# Mutating a minibinder against an Asgard YbjN domain-containing protein

The target was a YbjN domain-containing protein from the Asgard group.

Target sequence: MSTTWFIAKEYLKRLEIDFEEHGRKTFSLYPYGPTETKVIEVFPGANWITLTTRLFDLNSLPQKGRKQVYEKLLKANATLVEVNFGIDKKNCLIIRNAIPVTGISYDLFNCAYEAHLAGIKFFHEKMKQQIME

Starting binder sequence: NKKDMTEEEMLDEFEKKQFELLEKVKRGEGGEALEEMRAFIKSMPFTEEEQKQGEELFEKLFNEQEEENRRRRRQ

Backbone model:
Amino acid sequence: MSTTWFIAKEYLKRLEIDFEEHGRKTFSLYPYGPTETKVIEVFPGANWITLTTRLFDLNSLPQKGRKQVYEKLLKANATLVEVNFGIDKKNCLIIRNAIPVTGISYDLFNCAYEAHLAGIKFFHEKMKQQIME
Amino acid sequence: NKKDMTEEEMLDEFEKKQFELLEKVKRGEGGEALEEMRAFIKSMPFTEEEQKQGEELFEKLFNEQEEENRRRRRQ
């Protein structure tokens, strides 16, 4: 029996945000309401709970100039707290963080969630214009 | 009957019972919640390892709710 899923669900209920369950495996969070397209995916593993958001399809950028985009993202990672940019298998820019299950509490989960939201906001306010130029 | 339960059915019953008892704790009516949850887990066709995991999970959430209750009374 995986107990991490039950822990995550209890904390999500306490946060009072809209979410969907996908079996007893993952959650999709809708922090801006059910009509918003931005979705935080929560993966409650045995040892880590991860939060992941897809931000931007890097395939939509010209091939020329992508090295500079990657450099900007790596430099941003050095300044971010608790979250990092990454690139998934489909070349989609993501932002991601994780919480260890050992010692987890509601306060730690909430802190990680708020840091994730701050990372999304940072992307849209500070980074998106830079990578599109 | 309980011997013929699927894993999904057992987890559904576990979730329902956990929710019921944690709501009692939240209302200050959870004085027997730990004993009730242990009895419930023992009544289910869980393995010994699953019983231990379920009890540890509930104790964690119970303790967190009790601390939250104390925090709210201080405010």

All structures and binding outcomes here were computed, and none was measured in an assay.

1. With E23D, the binder's predicted hold on the target was unchanged. Neither glutamate nor the shorter aspartate made a lasting target contact from this position in the binder's helix 1. The starting design remained the baseline.

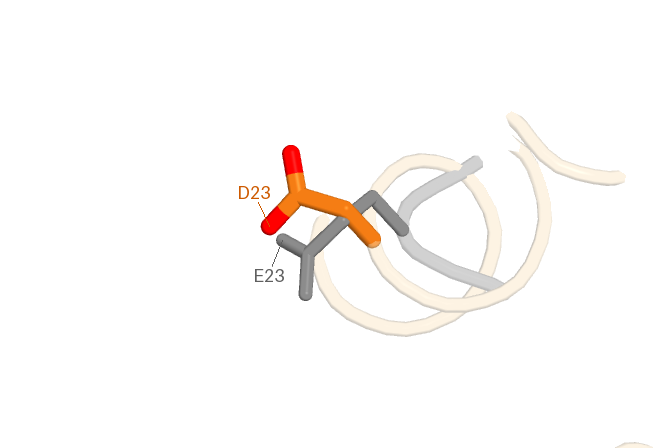
E23D, with the old side chain in gray and the new in orange; target residues, blue in the close-ups, are here too distant to be drawn. Each close-up shows one of several predicted models, with close polar atoms joined by dashes; some don't hold up in repeat predictions, and the text doesn't count them.

2. Were K26R adopted, the target was expected to be held equally tightly. The helix 1 lysine had no stable partner on the target, whereas arginine formed a salt bridge with target E10. The extra ion pair brought no evident benefit, and the mutation was dropped.

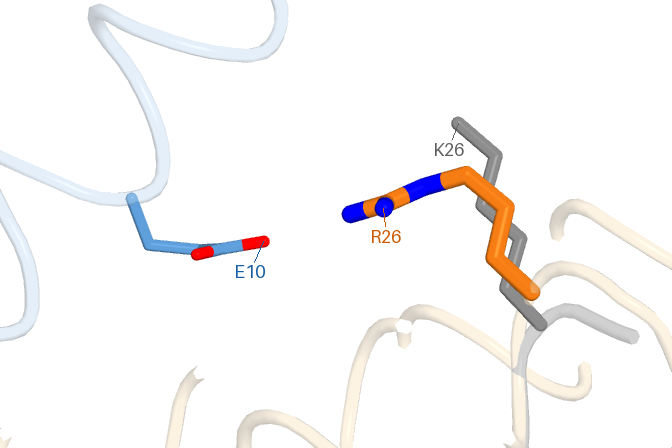
K26R, shown with target E10.

3. With E15S, predicted binding weakened. The glutamate in helix 1 had rested against target W5, F6 and K9 and formed salt bridges with target K9 and R24. Serine kept only the F6 contact, and binder L11 also lost touch with target R24. In this setting, apparently, nothing made up for those losses, so the baseline stood.

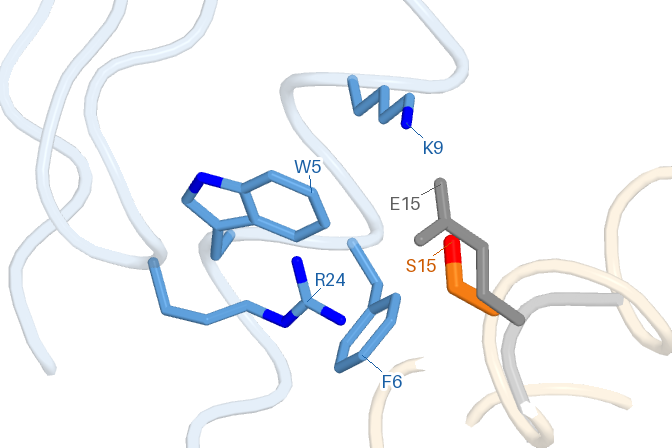
E15S, shown with target W5, F6, K9 and R24.

4. The E68L mutant was predicted to bind the target more tightly than the baseline. The glutamate in helix 3 had only grazed target R14, while leucine settled against both R14 and Y106. Nearby, the backbone of binder L61 gained a hydrogen bond to target R14, and binder E64 gained a salt bridge to that arginine and a hydrogen bond to the backbone of target Y106. Leucine probably suited the aromatic ring and the arginine's hydrocarbon stem, and may have helped position R14 for its polar partners. E68L entered the baseline.

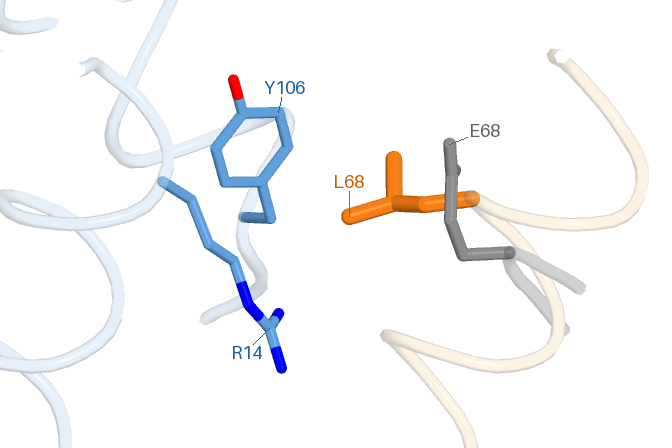
E68L, shown with target R14 and Y106.

5. Judged against the new baseline, the M10K mutant's modelled hold was neither firmer nor looser. Neither side chain engaged the target steadily from this helix 1 position. Binder E15 lost its contact with target W5 at no apparent cost, and methionine was retained.

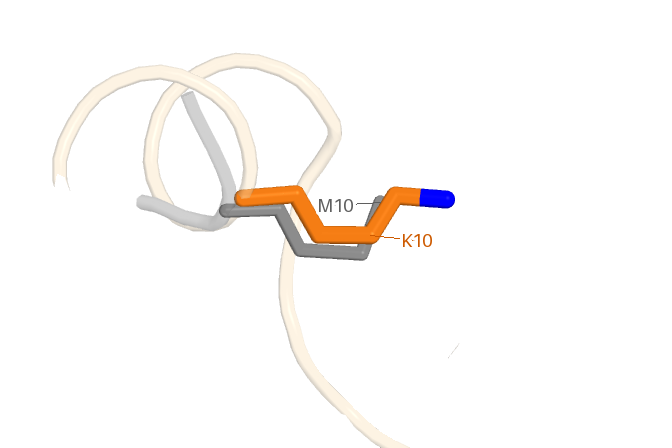
M10K, with no target residue near enough to be drawn.

6. With F14W, the binder's computed hold loosened. The helix 1 phenylalanine had lain against target F6. Tryptophan kept that contact and also reached target M1, but binder L57 parted from target F6, and binder E15 from target W5. The larger ring may have crowded the packing around F6, and it was not kept.

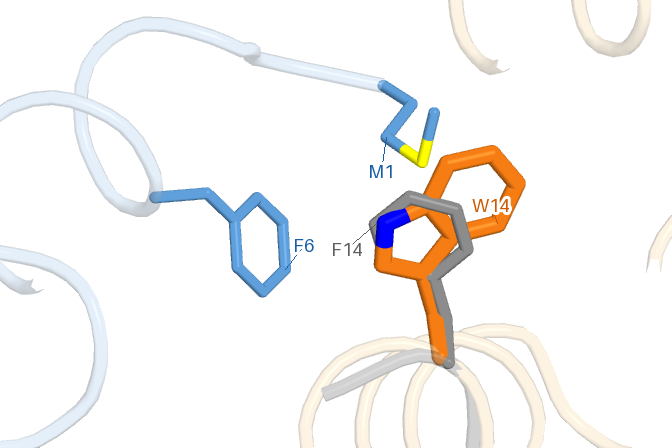
F14W, shown with target M1 and F6.

7. Were L57N adopted, the target was predicted to be held more weakly. From helix 3, leucine had covered target T3, F6 and I7. Asparagine hydrogen-bonded to T3 and still touched I7, but lost F6, while binder L61 gained a contact with target Y11. A polar amide seemed a poor substitute on this largely hydrophobic patch, and leucine stayed.

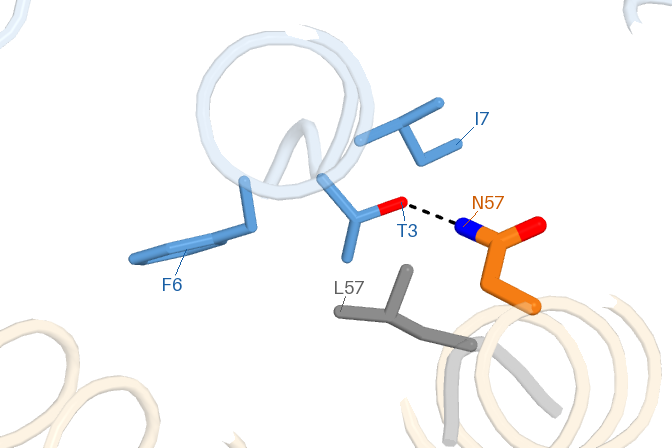
L57N, shown with target T3, F6 and I7.

8. With E7Q/E15S, predicted binding held steady. Binder position 7, in helix 1, had no persistent target contact before or after. At position 15, serine gave up target W5 and the salt bridges to target K9 and R24, but stayed against F6 and hydrogen-bonded to K9. It also removed a negative charge from beside target E21, and binder L61 picked up target Y11. These compensations might explain why serine was tolerated here, although both the baseline and the accompanying mutation differed from mutant 3. The pair was not carried forward.

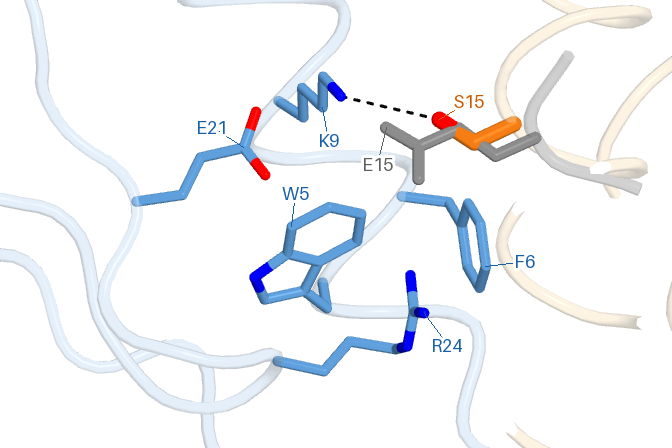
E15S, shown with target W5, F6, K9, E21 and R24.

9. The E15S/G54L mutant was expected to bind more tightly than the baseline. Serine touched only target F6, giving up the glutamate's salt bridges along with its like-charge encounter with target E21. In helix 3, glycine had scarcely reached target M1, whereas leucine packed against it, and binder L61 again met target Y11. Added hydrophobic contact plausibly outweighed the lost ion pairs, but neither mutation was tried alone on this baseline, so the credit belonged to the pair. Both joined E68L in the baseline.

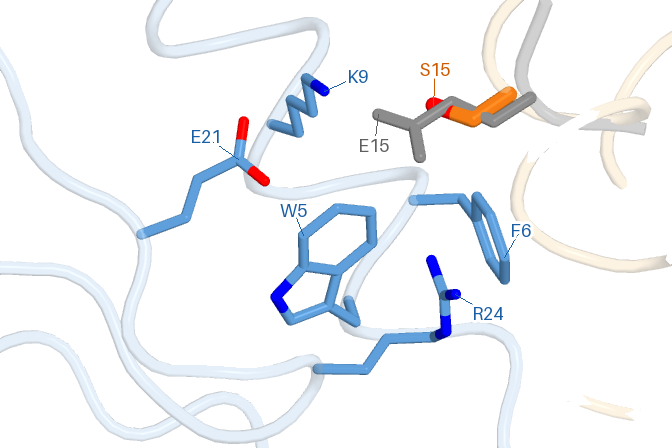
E15S, shown with target W5, F6, K9, E21 and R24.

10. Judged against that baseline, the Q18L mutant's predicted hold was firmer. The helix 1 glutamine had only brushed target F6 and E10, while leucine nestled against F6. Its neighbor, binder F19, gained contacts with target F6, K9 and E10, although binder L11 lost target R24. A nonpolar side chain likely matched the F6 ring better and helped seat this stretch of helix. Q18L was added to the baseline.

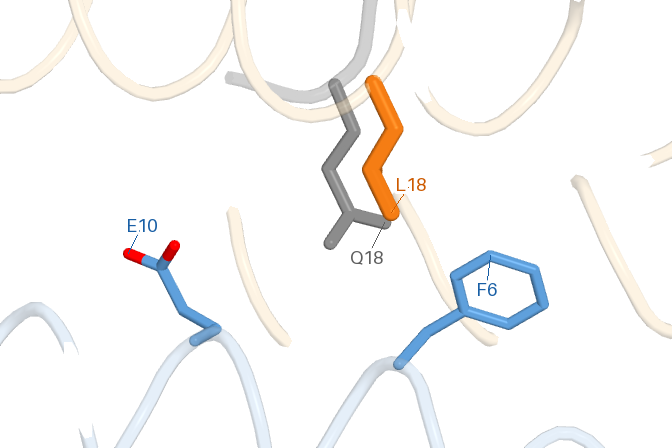
Q18L, shown with target F6 and E10.

11. With K26R, the binder's modelled hold was again unchanged. Lysine now lay just within reach of target E16, and arginine found no lasting partner. The salt bridge to target E10 seen in mutant 2 did not recur, and the baseline kept its lysine.

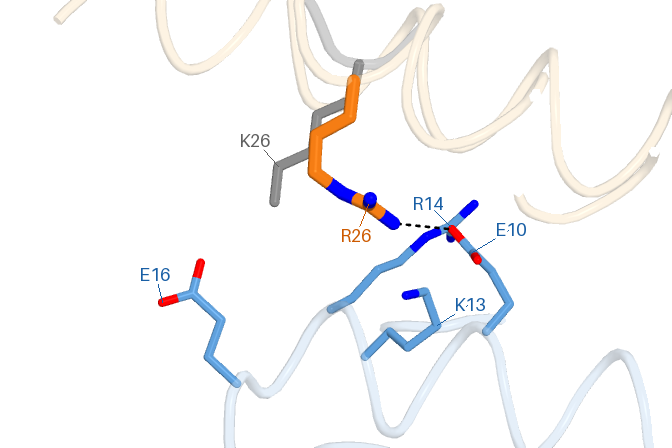
K26R, shown with target E10, K13, R14 and E16.

12. Were L57P adopted, the target was expected to be held more weakly. Proline retained target T3 and I7 but, like asparagine, lost F6. Farther along helix 3, binder L61 lost its hydrogen bond to target R14, binder E64 lost its bond to the backbone of target Y106, and binder L68 came away from R14. Proline, which lacks a backbone amide hydrogen, may have distorted the helix. New salt bridges from binder E23 and K26 to target K13 and E10, respectively, did not compensate, nor did contact between binder L61 and target I7. The mutation was rejected.

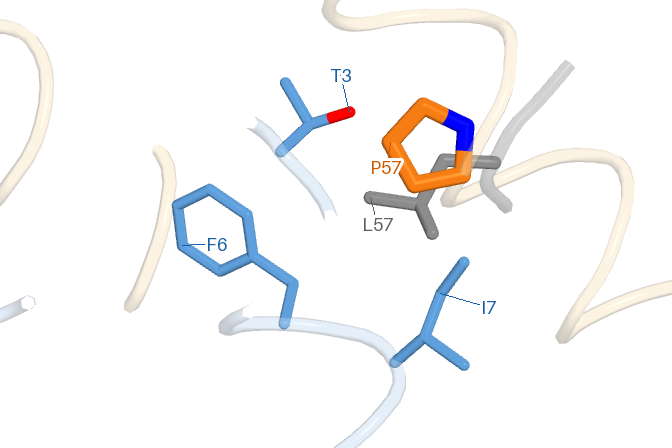
L57P, shown with target T3, F6 and I7.

13. With E64M, predicted binding weakened sharply. The helix 3 glutamate had lain against target Y11, hydrogen-bonded to it and to the backbone of target Y106, and formed a salt bridge with target R14. Methionine touched target E10 and Y11 but made none of those polar bonds. Binder L61 also lost its hydrogen bond to target R14, and binder L22 and K60 lost their packing against target E10 and I104, respectively, though binder E23 paired with target K13. The carboxylate appeared to organize a network that nonpolar contact could not replace, and E64 stayed.

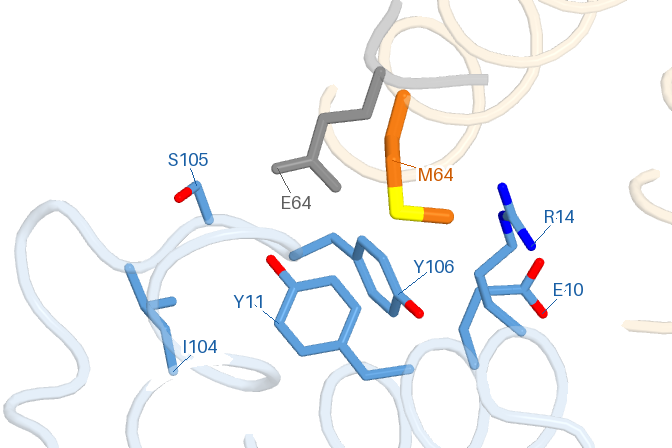
E64M, shown with target E10, Y11, R14, I104, S105 and Y106.

14. The K26R/F62Y mutant was predicted to bind about as well as the baseline. Arginine lost the lysine's marginal contact with target E16, and neither aromatic residue at binder position 62, in helix 3, engaged the target consistently. Both mutations were set aside.

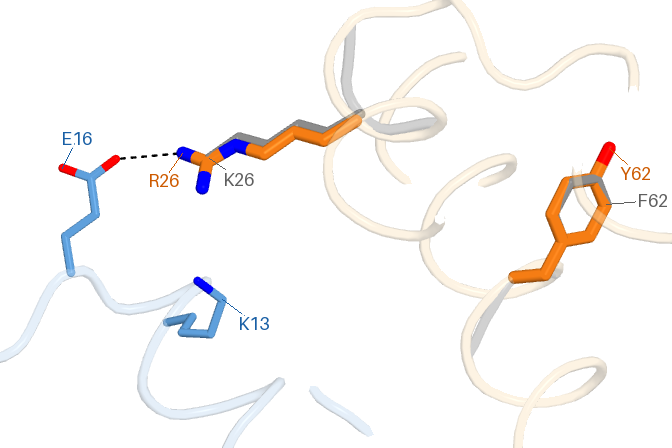
K26R/F62Y, shown with target K13 and E16.

15. Judged against the baseline, the E7Y mutant's computed hold was neither firmer nor looser. Tyrosine leaned on target M1, which glutamate had only skimmed, and binder L11 regained target R24. Binder L11, E50 and L54 already touched M1, so further cover perhaps added little. The baseline was unchanged.

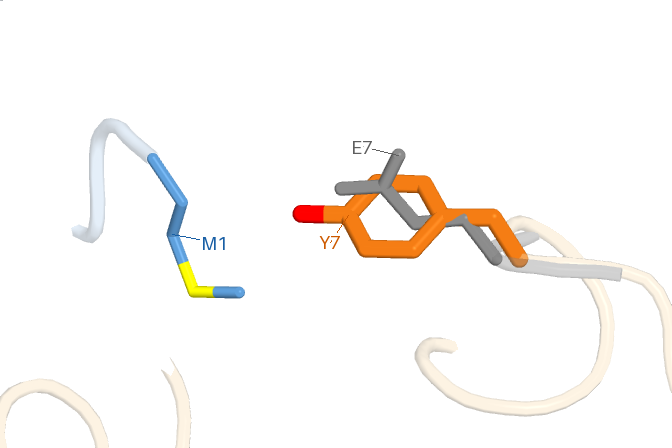
E7Y, shown with target M1.

16. With E8K/E50P, the binder's predicted hold stayed about the same. In helix 1, binder E8 had made a salt bridge and a backbone hydrogen bond with target R24, which lysine hardly touched. In helix 3, proline preserved the glutamate's contact with target M1. A new salt bridge between binder E23 and target K13 may have offset the loss, or the bonds from E8 may have mattered little. Neither mutation was adopted.

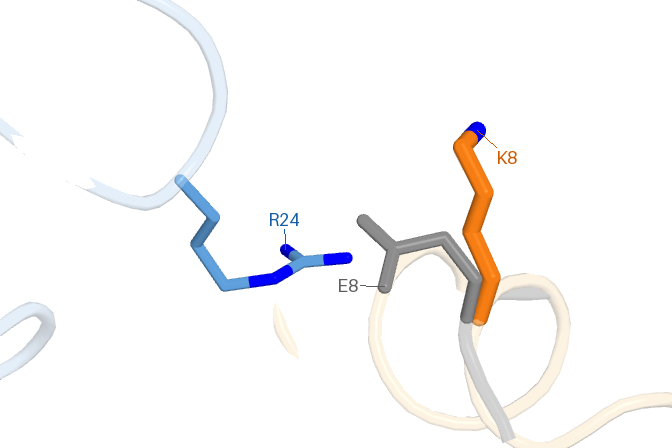
E8K, shown with target R24.

17. Were K60F adopted, the target was expected to be held equally tightly. The helix 3 lysine had lain along target I7 and I104 and hydrogen-bonded to the I104 backbone. Phenylalanine kept only the packing against I104, while binder E64 gained contacts with target S105 and Y106, and binder E23 formed a salt bridge with target K13. Gains and losses seemed to cancel, and lysine was retained.

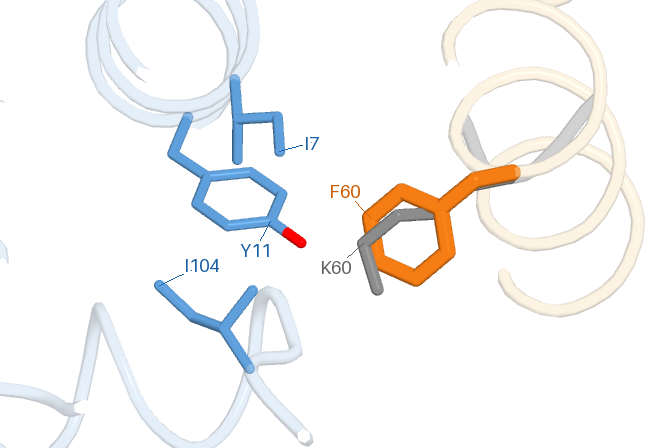
K60F, shown with target I7, Y11 and I104.

The best design overall was E15S/Q18L/G54L/E68L. It was predicted to bind far better than the starting design, and its interface was modelled with confidence.

Final binder sequence: NKKDMTEEEMLDEFSKKLFELLEKVKRGEGGEALEEMRAFIKSMPFTEEEQKQLEELFEKLFNEQEELNRRRRRQ

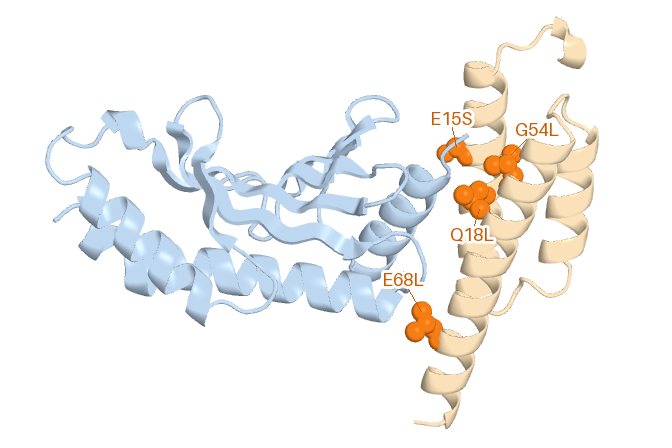
The whole final complex, with the target in pale blue, the binder in pale orange and the side chains that differ from the start as orange spheres.

Taken together, the predictions favored hydrophobic cover for target M1, F6 and I7, supplied by the binder's helices 1 and 3. That meant phenylalanine at binder position 14 and leucines at 18 and 57, with binder L11 and F19 alongside. Leucine at 54 was favored together with serine at 15, although that serine alone had weakened predicted binding in the starting design. Around target Y11, R14 and Y106, the predictions favored a polar anchor, glutamate at binder position 64, flanked by leucines at 61 and 68.

The changes to avoid, on these predictions, were a bulkier ring at binder position 14, a polar amide or proline at 57 and, above all, a nonpolar replacement for the carboxylate at 64. The substitutions tried at binder positions 7, 8, 10, 23, 26, 50, 60 and 62 made little difference, even when they added a contact. Every predicted gain involved placing a leucine where the binder had previously only just reached the target.